Researcher: A glutamate on a helix of the target, the ABC transporter Uup C-terminal domain-containing protein from Anaerolineae, meets the CDR2 loop of a nanobody.

The target sequence is: MADKSSDSYDKVRLYRELVLKYEEIDAEIDALIMAVSGAPDKLSSTERDRYRELARRRDELQNEMRWLEQQLMGEDDPDKTE

The starting nanobody is: QVQLVESGGGSVQAGGSLRLSCAASGYTFLILKMGWFRQAPGKEREGVAALATGSGRTYYADSVKGRFTVSLDNAKNTVYLQMNSLKPEDTALYYCAARVNTGYGYLLPDNYDYWGQGTQVTVSA

Here is the predicted structure of the unmutated complex.
Amino acid sequence: MADKSSDSYDKVRLYRELVLKYEEIDAEIDALIMAVSGAPDKLSSTERDRYRELARRRDELQNEMRWLEQQLMGEDDPDKTE
Amino acid sequence: QVQLVESGGGSVQAGGSLRLSCAASGYTFLILKMGWFRQAPGKEREGVAALATGSGRTYYADSVKGRFTVSLDNAKNTVYLQMNSLKPEDTALYYCAARVNTGYGYLLPDNYDYWGQGTQVTVSA
């Protein structure tokens, strides 16, 4: 049998590291929006570029986290069919 | 799936203190936010205190700032609400809640996925 407990432990640790990165990005996005009182159309050109980059990185993190969720919880998923 | 069990509610005199606990079980690594909410009879459920489970950053309703403290014990998957200087207006059913999805807002009940059954806090004048 494969060493699932060691592999699962590593994946859970990675997931929690991604949570920290997600929280950092989310906090920076919130800071950008709060600086203009919640009116994103008031962002400067530089601030809008930063917001877009942060949002892209956040989406990439969410995708990686979703993949890890599937790996960690997918042991009980039914077999895939065409 | 995540299960939440609250404990520590009870009755106290105004000015007193209580400590609520919420033990999480199941796929607890999925929990991104944990929060405390309360509902008094005839009122809507409102956010009290919450935290981000990665960094430990905390958020409080204005009505409880300086009196209540939320904290997390990662080893026990347990969140606590220390309630000091209690007032009769703090009387309510207190719920623990967890969010496993990304999203905004720490004190909005609609943003939470899993809920405990609640624990009653009663503060006498």
């Amino acid at each position: 049998m494969a060493d699932k407990s060691s592999d699962s432990y590593d994946k859970v640790r990675l997931y929690r590291e991604l949570v920290l990165k997600y929280e950092e990005i989310d906090a920076e996005i919130d800071a950008l929006i709060m600086a203009v009182s919640g009116a994103p159309d008031k962002l400067s050109s530089t601030e809008r570029d930063r917001y877009r980059e942060l949002a892209r990185r956040r989406d990439e993190l969410q995708n990686e986290m979703r993949w890890l969720e599937q790996q960690l919880m997918g042991e009980d998923d039914p077999d895939k069919t065409e | 799936q995540v299960q939440l069990v609250e404990s520590g509610g009870g009755s106290v005199q105004a000015g007193g203190s209580l400590r609520l606990s919420c033990a999480a079980s199941g796929y607890t690594f999925l929990i991104l936010k944990m929060g405390w909410f309360r509902q008094a009879p005839g009122k809507e459920r409102e956010g009290v205190a919450a935290l981000a489970t990665g960094s430990g950053r905390t958020y409080y309703a204005d009505s409880v700032k300086g009196r209540f403290t939320v904290s997390l014990d990662n080893a026990k998957n347990t969140v606590y609400l220390q309630m000091n200087s209690l007032k009769p207006e703090d009387t309510a059913l207190y719920y623990c809640a967890a969010r496993v999805n990304t999203g905004y807002g720490y004190l909005l009940p609609d943003n939470y996925d899993y809920w405990g059954q609640g624990t009653q806090v009663t503060v006498s004048a």

Modeller: That glutamate is target E23. Numbering runs sequentially along each chain, not by an antibody scheme. All structures and binding effects here are computed, not measured.

Researcher: Binder A52 rests against target E23, and G54 hydrogen-bonds to it through the backbone. Does A52N/G54S raise, lower or preserve predicted binding?

Modeller: It lowers it sharply in the prediction, leaving no reliable pose. Both replacements add bulk, which may crowd the loop against E23.

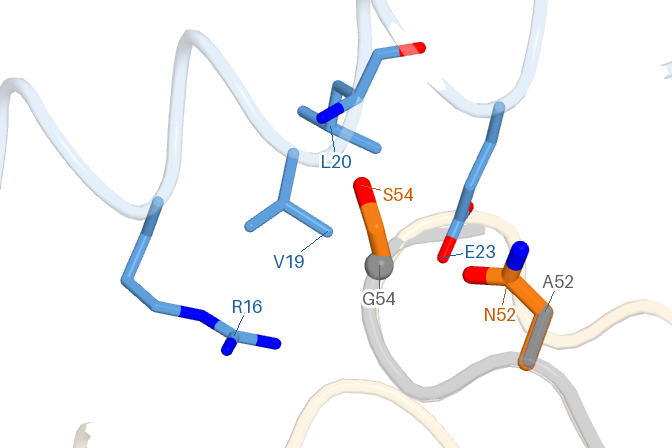
A52N/G54S overlaid on the earlier pose, with old side chains gray, new ones orange, and target R16, V19, L20 and E23 blue. Dashes in these pictures mark polar contacts in a single prediction; the description keeps to bonds found in a majority of the models.

Researcher: Binder L30 touches target E69, while L32 lies against V19 and M65. Is the modelled effect of L30F/L32Y on affinity positive, negative or null?

Modeller: Negative, and the binder's placement is uncertain. One or both rings may fit poorly where the leucines sit.

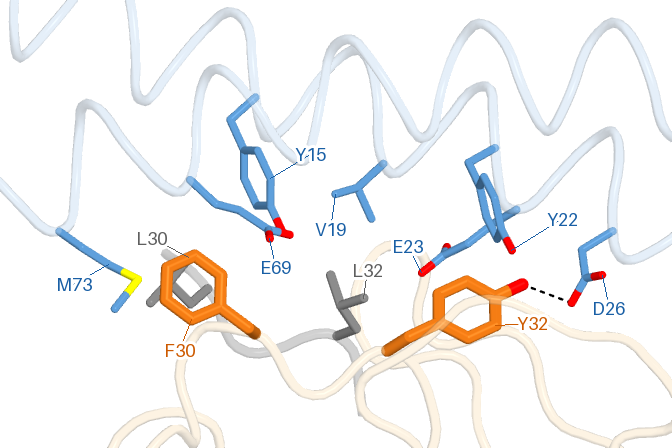
L30F/L32Y with target Y15, V19, Y22 and E69.

Researcher: L30F/R57N changes that same leucine beside target E69, plus a CDR2 arginine that grazes target A27. Is it tolerated without loss of predicted affinity?

Modeller: Yes, with predicted affinity about unchanged, so the starting design stays. The pose shifts: binder L32 gains target Y22, K33 forms a salt bridge with D26, and G103 a backbone hydrogen bond with R58, while binder I31 and T53 lose hydrogen bonds to R16. These changes may cancel. The tolerance also suggests that L32Y is the previous variant's problem.

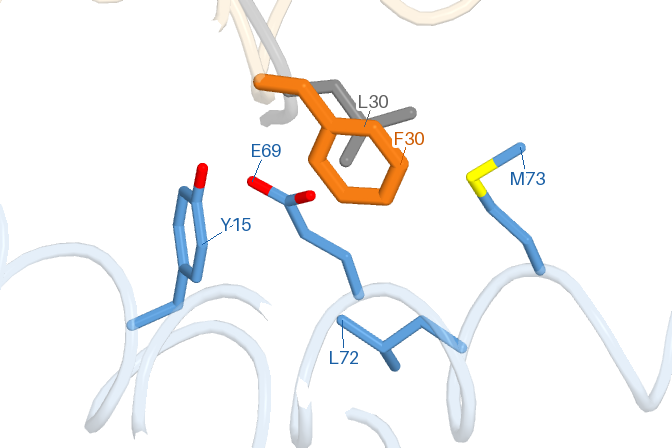
L30F with target Y15, E69, L72 and M73.

Researcher: Binder K33, in CDR1, has no steady contact, and G54 bonds to target E23. Does K33R/G54A tend to improve or spoil computed binding?

Modeller: It tends to spoil it, and no clear pose emerges. Glycine permits backbone shapes that other residues resist, so even a methyl group might disturb CDR2.

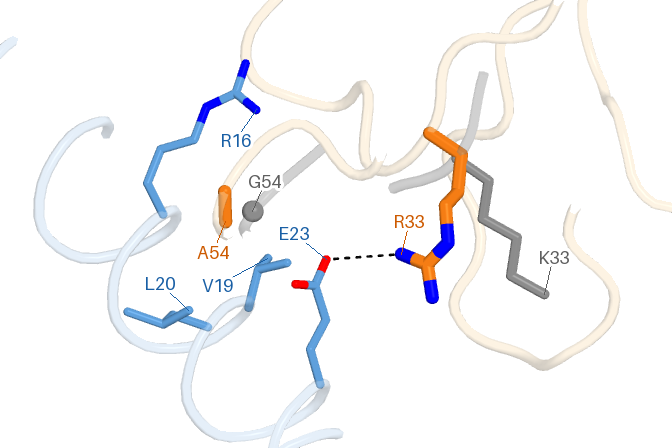
K33R/G54A with target R16, V19, L20 and E23.

Researcher: In CDR3, T102 touches target Y22 and hydrogen-bonds to Q62, while binder G103 and Y104 brush Y22 and D26 respectively. Characterise the outcome of T102S/G103D/Y104K.

Modeller: Impaired binding is predicted, with no dependable structure. Losing threonine's methyl or glycine's flexibility could matter, as could the new charges.

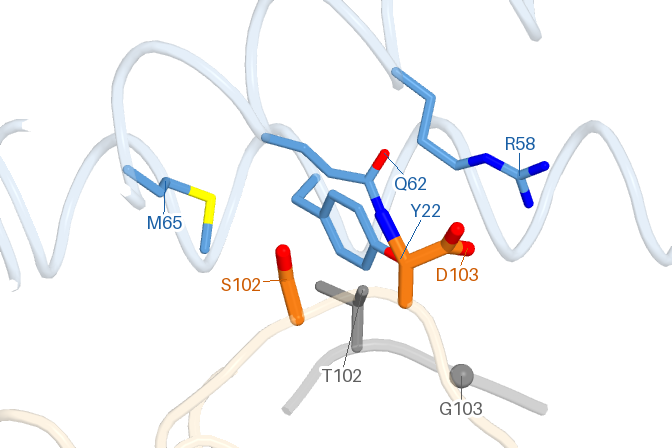
T102S/G103D with target Y22, R58, Q62 and M65.

Researcher: Binder I31 and G54 make backbone hydrogen bonds to target R16 and E23 respectively. Does I31E/G54W raise, lower or preserve expected binding?

Modeller: It lowers expected binding, and the pose is unresolved. Tryptophan is plausibly too large for a position so close to the helix.

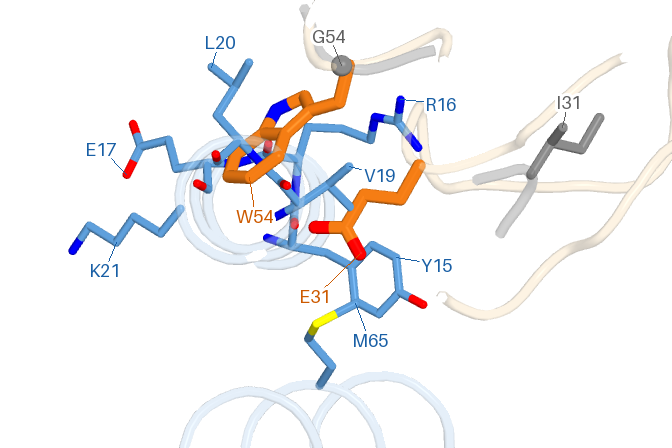
I31E/G54W overlaid on the earlier pose, with target Y15, R16, V19 and L20.

Researcher: G54A/R57T/N101L alters the glycine at target E23, the arginine skimming target A27, and a CDR3 asparagine with no regular partner. Is the predicted effect positive, negative or null?

Modeller: Strongly negative, without a trustworthy pose. Losing G54 is again a suspect, though the other replacements may contribute.

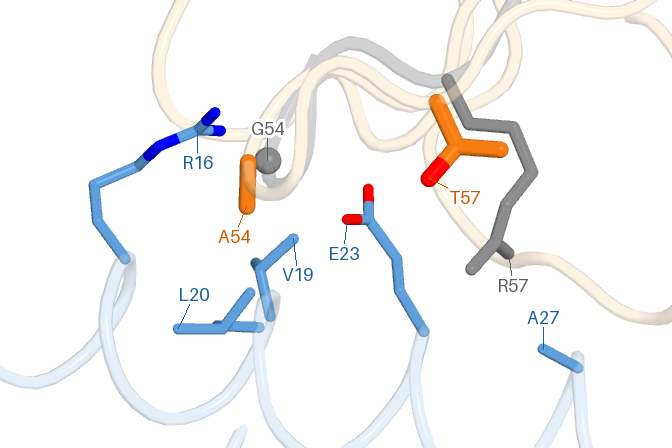
G54A/R57T with target V19, L20, E23 and A27.

Researcher: L30G/R57E removes the leucine against target E69 and reverses the charge near target A27. Is it tolerated?

Modeller: No, modelled affinity is lost, and the binder has no settled position. An added negative charge may be unwelcome near target E23, D26 and D30, or glycine may loosen CDR1.

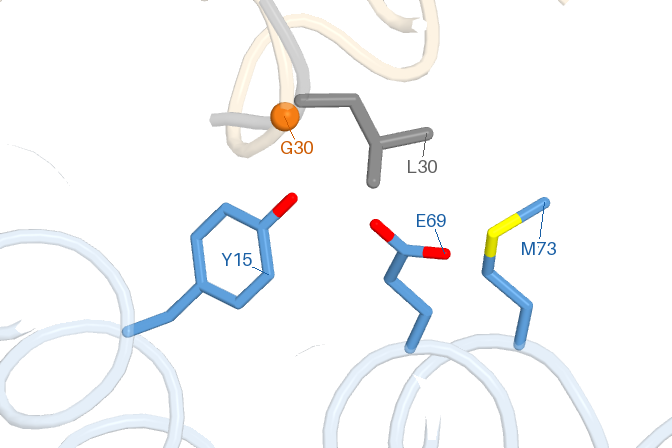
L30G overlaid on the earlier pose, with target Y15, E69 and M73.

Researcher: Binder F29 nestles among target V12, Y15 and L72, with a backbone bond to R16, and binder S55 hydrogen-bonds to E23. Does F29L/S55D tend to improve or spoil predicted binding?

Modeller: It spoils it badly, with no convincing pose. Aspartate would probably repel E23 where serine's hydroxyl can donate a hydrogen bond, although the lost ring may also count.

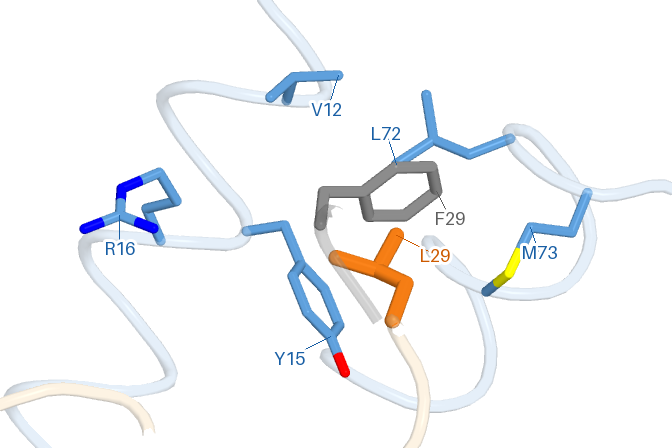
F29L with target V12, Y15, R16 and L72.

Researcher: Binder R57 and Y104 only lightly touch target A27 and D26. How would you characterise R57I/Y104F?

Modeller: Computed binding is impaired, and the arrangement is uncertain. Both replacements remove polar groups, but such faint contacts don't explain the loss.

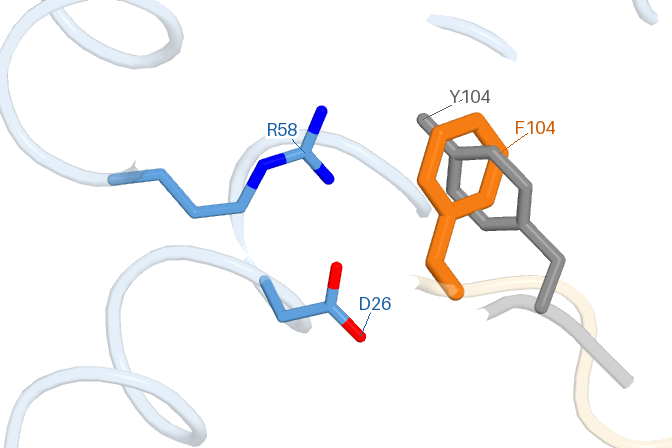
Y104F with target D26 and R58.

Researcher: G54R/Y104E changes the glycine bonded to target E23 and the tyrosine next to target D26. Does it raise, lower or preserve modelled binding?

Modeller: It lowers it greatly, and no pose is credible. Arginine might seem a natural partner for E23, but may lack room, while the new glutamate could repel D26.

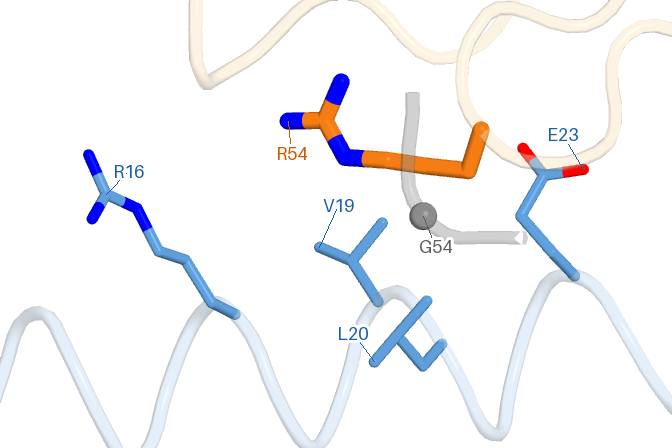
G54R with target R16, V19, L20 and E23.

Researcher: Binder L30 leans on target E69, whereas K33 and CDR3's R99 have no lasting contacts. Is the predicted effect of L30S/K33R/R99H positive, negative or null?

Modeller: Positive, making this the best design so far. S30 hydrogen-bonds to target E69, and R33 forms a salt bridge with D26, despite lying near the target's positive R58. H99 has no steady partner. As the pose shifts, binder L32 reaches Y22, R57 settles against A27, and V100 makes a backbone bond to Q62, while binder F29, I31 and T53 lose bonds to R16.

The salt bridge is a plausible contributor, though it isn't isolated. K33R's presence here also points to G54A as the liability in their earlier pairing.

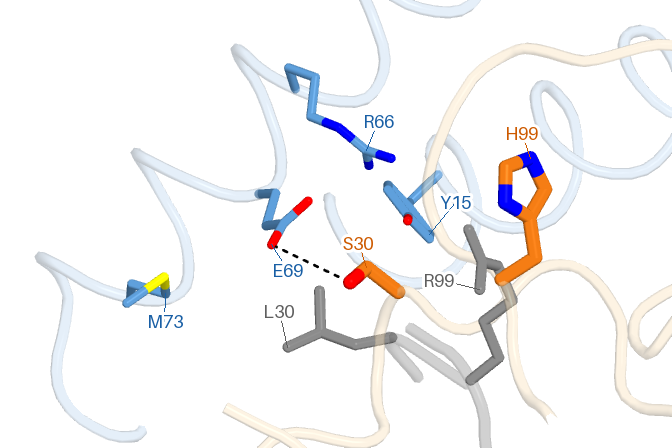
L30S/R99H with target Y15, R66, E69 and M73.

Researcher: In that design, binder Y104 lies against target I33 and P40, and N111, also in CDR3, makes no stable contact. Is Y104A/N111S tolerated?

Modeller: Yes, and predicted affinity even improves, so both replacements carry forward. A104 just brushes target I29, I33 and Y51, and S111 has no regular partner. The contacts don't explain the gain.

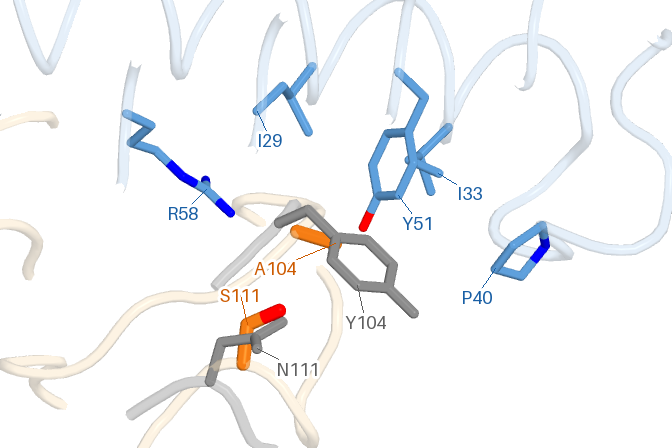
Y104A/N111S with target I29, I33, P40 and Y51.

Researcher: Binder R57 now rests on target A27, and A104 has those light contacts. Does R57I/A104N tend to improve or spoil expected binding?

Modeller: It tends to spoil it, so neither is kept. N104 touches and hydrogen-bonds to target Y51, but I57 loses A27. The new bond may not repay the cost of stripping water from asparagine, or the arginine may be missed; both variants containing R57I fare worse.

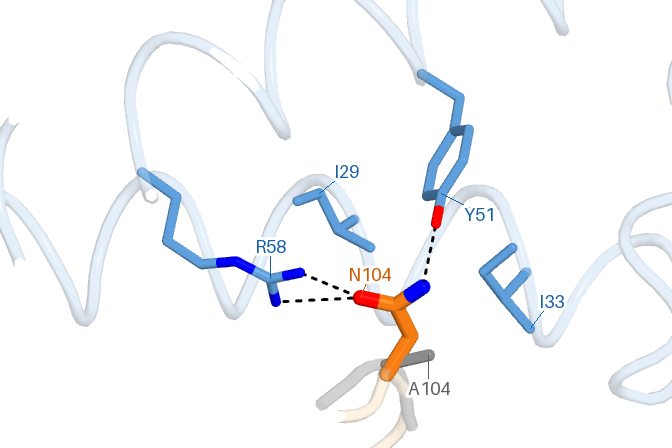
A104N with target I29, I33, Y51 and R58.

Researcher: Binder A104 still skims target I29, I33 and Y51. Nearby in CDR3, Y106 touches and hydrogen-bonds to target D26 and D30. Characterise the outcome of A104Y/Y106I.

Modeller: Improved binding is predicted, and this becomes the best design so far. The restored Y104 now lies against target I29, A55 and R58. I106 gives up D26 but keeps the packing and backbone bond with D30. Binder H99 gains target Y22, and N101 gains a backbone bond to Q62 as T102 loses its hydrogen bond there.

A smaller residue at 106 may let Y104 find a better seat, which could explain why both removing and restoring that tyrosine accompany gains.

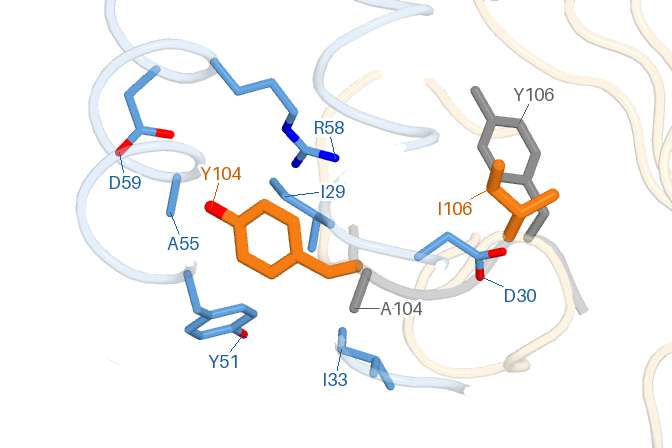
A104Y/Y106I with target I29, D30, A55 and R58.

Researcher: In CDR1, Y27 touches target M73, and F29 now touches Y15, E69 and L72. Does Y27V/F29P raise, lower or preserve predicted binding?

Modeller: It roughly preserves it, and the replacements aren't adopted. Neither V27 nor P29 keeps a steady contact, suggesting that these rings contribute little in this pose.

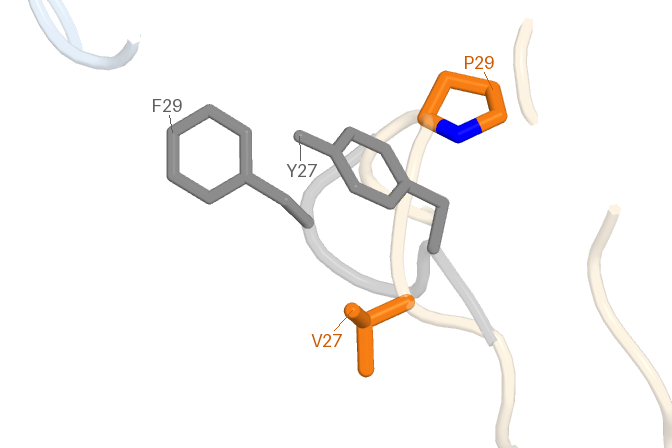
Y27V/F29P, with the old binder overlaid on the new pose and no target residue near enough to draw.

Researcher: Which design is best overall?

Modeller: The one carrying L30S/K33R/R99H/Y106I/N111S, predicted to bind far better than the start, with a confidently modelled interface.

Its sequence is: QVQLVESGGGSVQAGGSLRLSCAASGYTFSILRMGWFRQAPGKEREGVAALATGSGRTYYADSVKGRFTVSLDNAKNTVYLQMNSLKPEDTALYYCAAHVNTGYGILLPDSYDYWGQGTQVTVSA

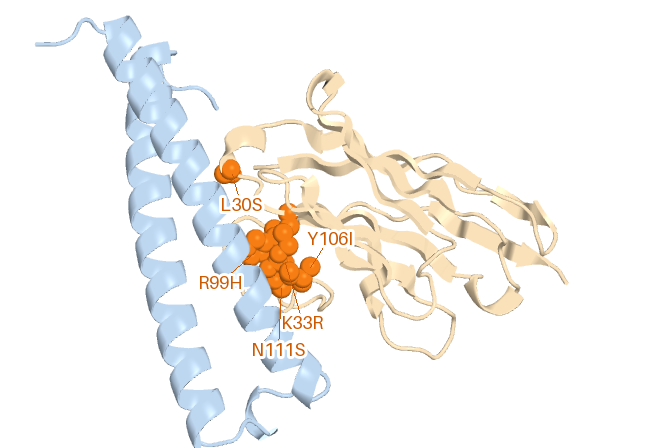
The whole final complex, with the target pale blue, the binder pale orange, and side chains that differ from the start as orange spheres.

Researcher: What does this target want from a binder?

Modeller: The predictions favor a compact CDR2 around target E23: a small A52, glycine at 54 and a hydroxyl at 55. In CDR1, they favor an aliphatic L32 against target V19 and Y22, and a positive R33 opposite D26. The rings at binder 27 and 29 appear dispensable in the final pose.

In CDR3, they favor H99 packing and hydrogen-bonding with target Y22, and an aromatic Y104 against I29, A55 and R58, paired with an aliphatic I106. Backbone bonds from binder 101, 103 and 106 tie this loop to target R58, Q62 and D30.

They argue against enlarging G54, putting tyrosine at 32, or placing acidic side chains near the target's acidic stretch. Because every variant combines replacements, these preferences are inferences from combinations, not proven effects of single residues.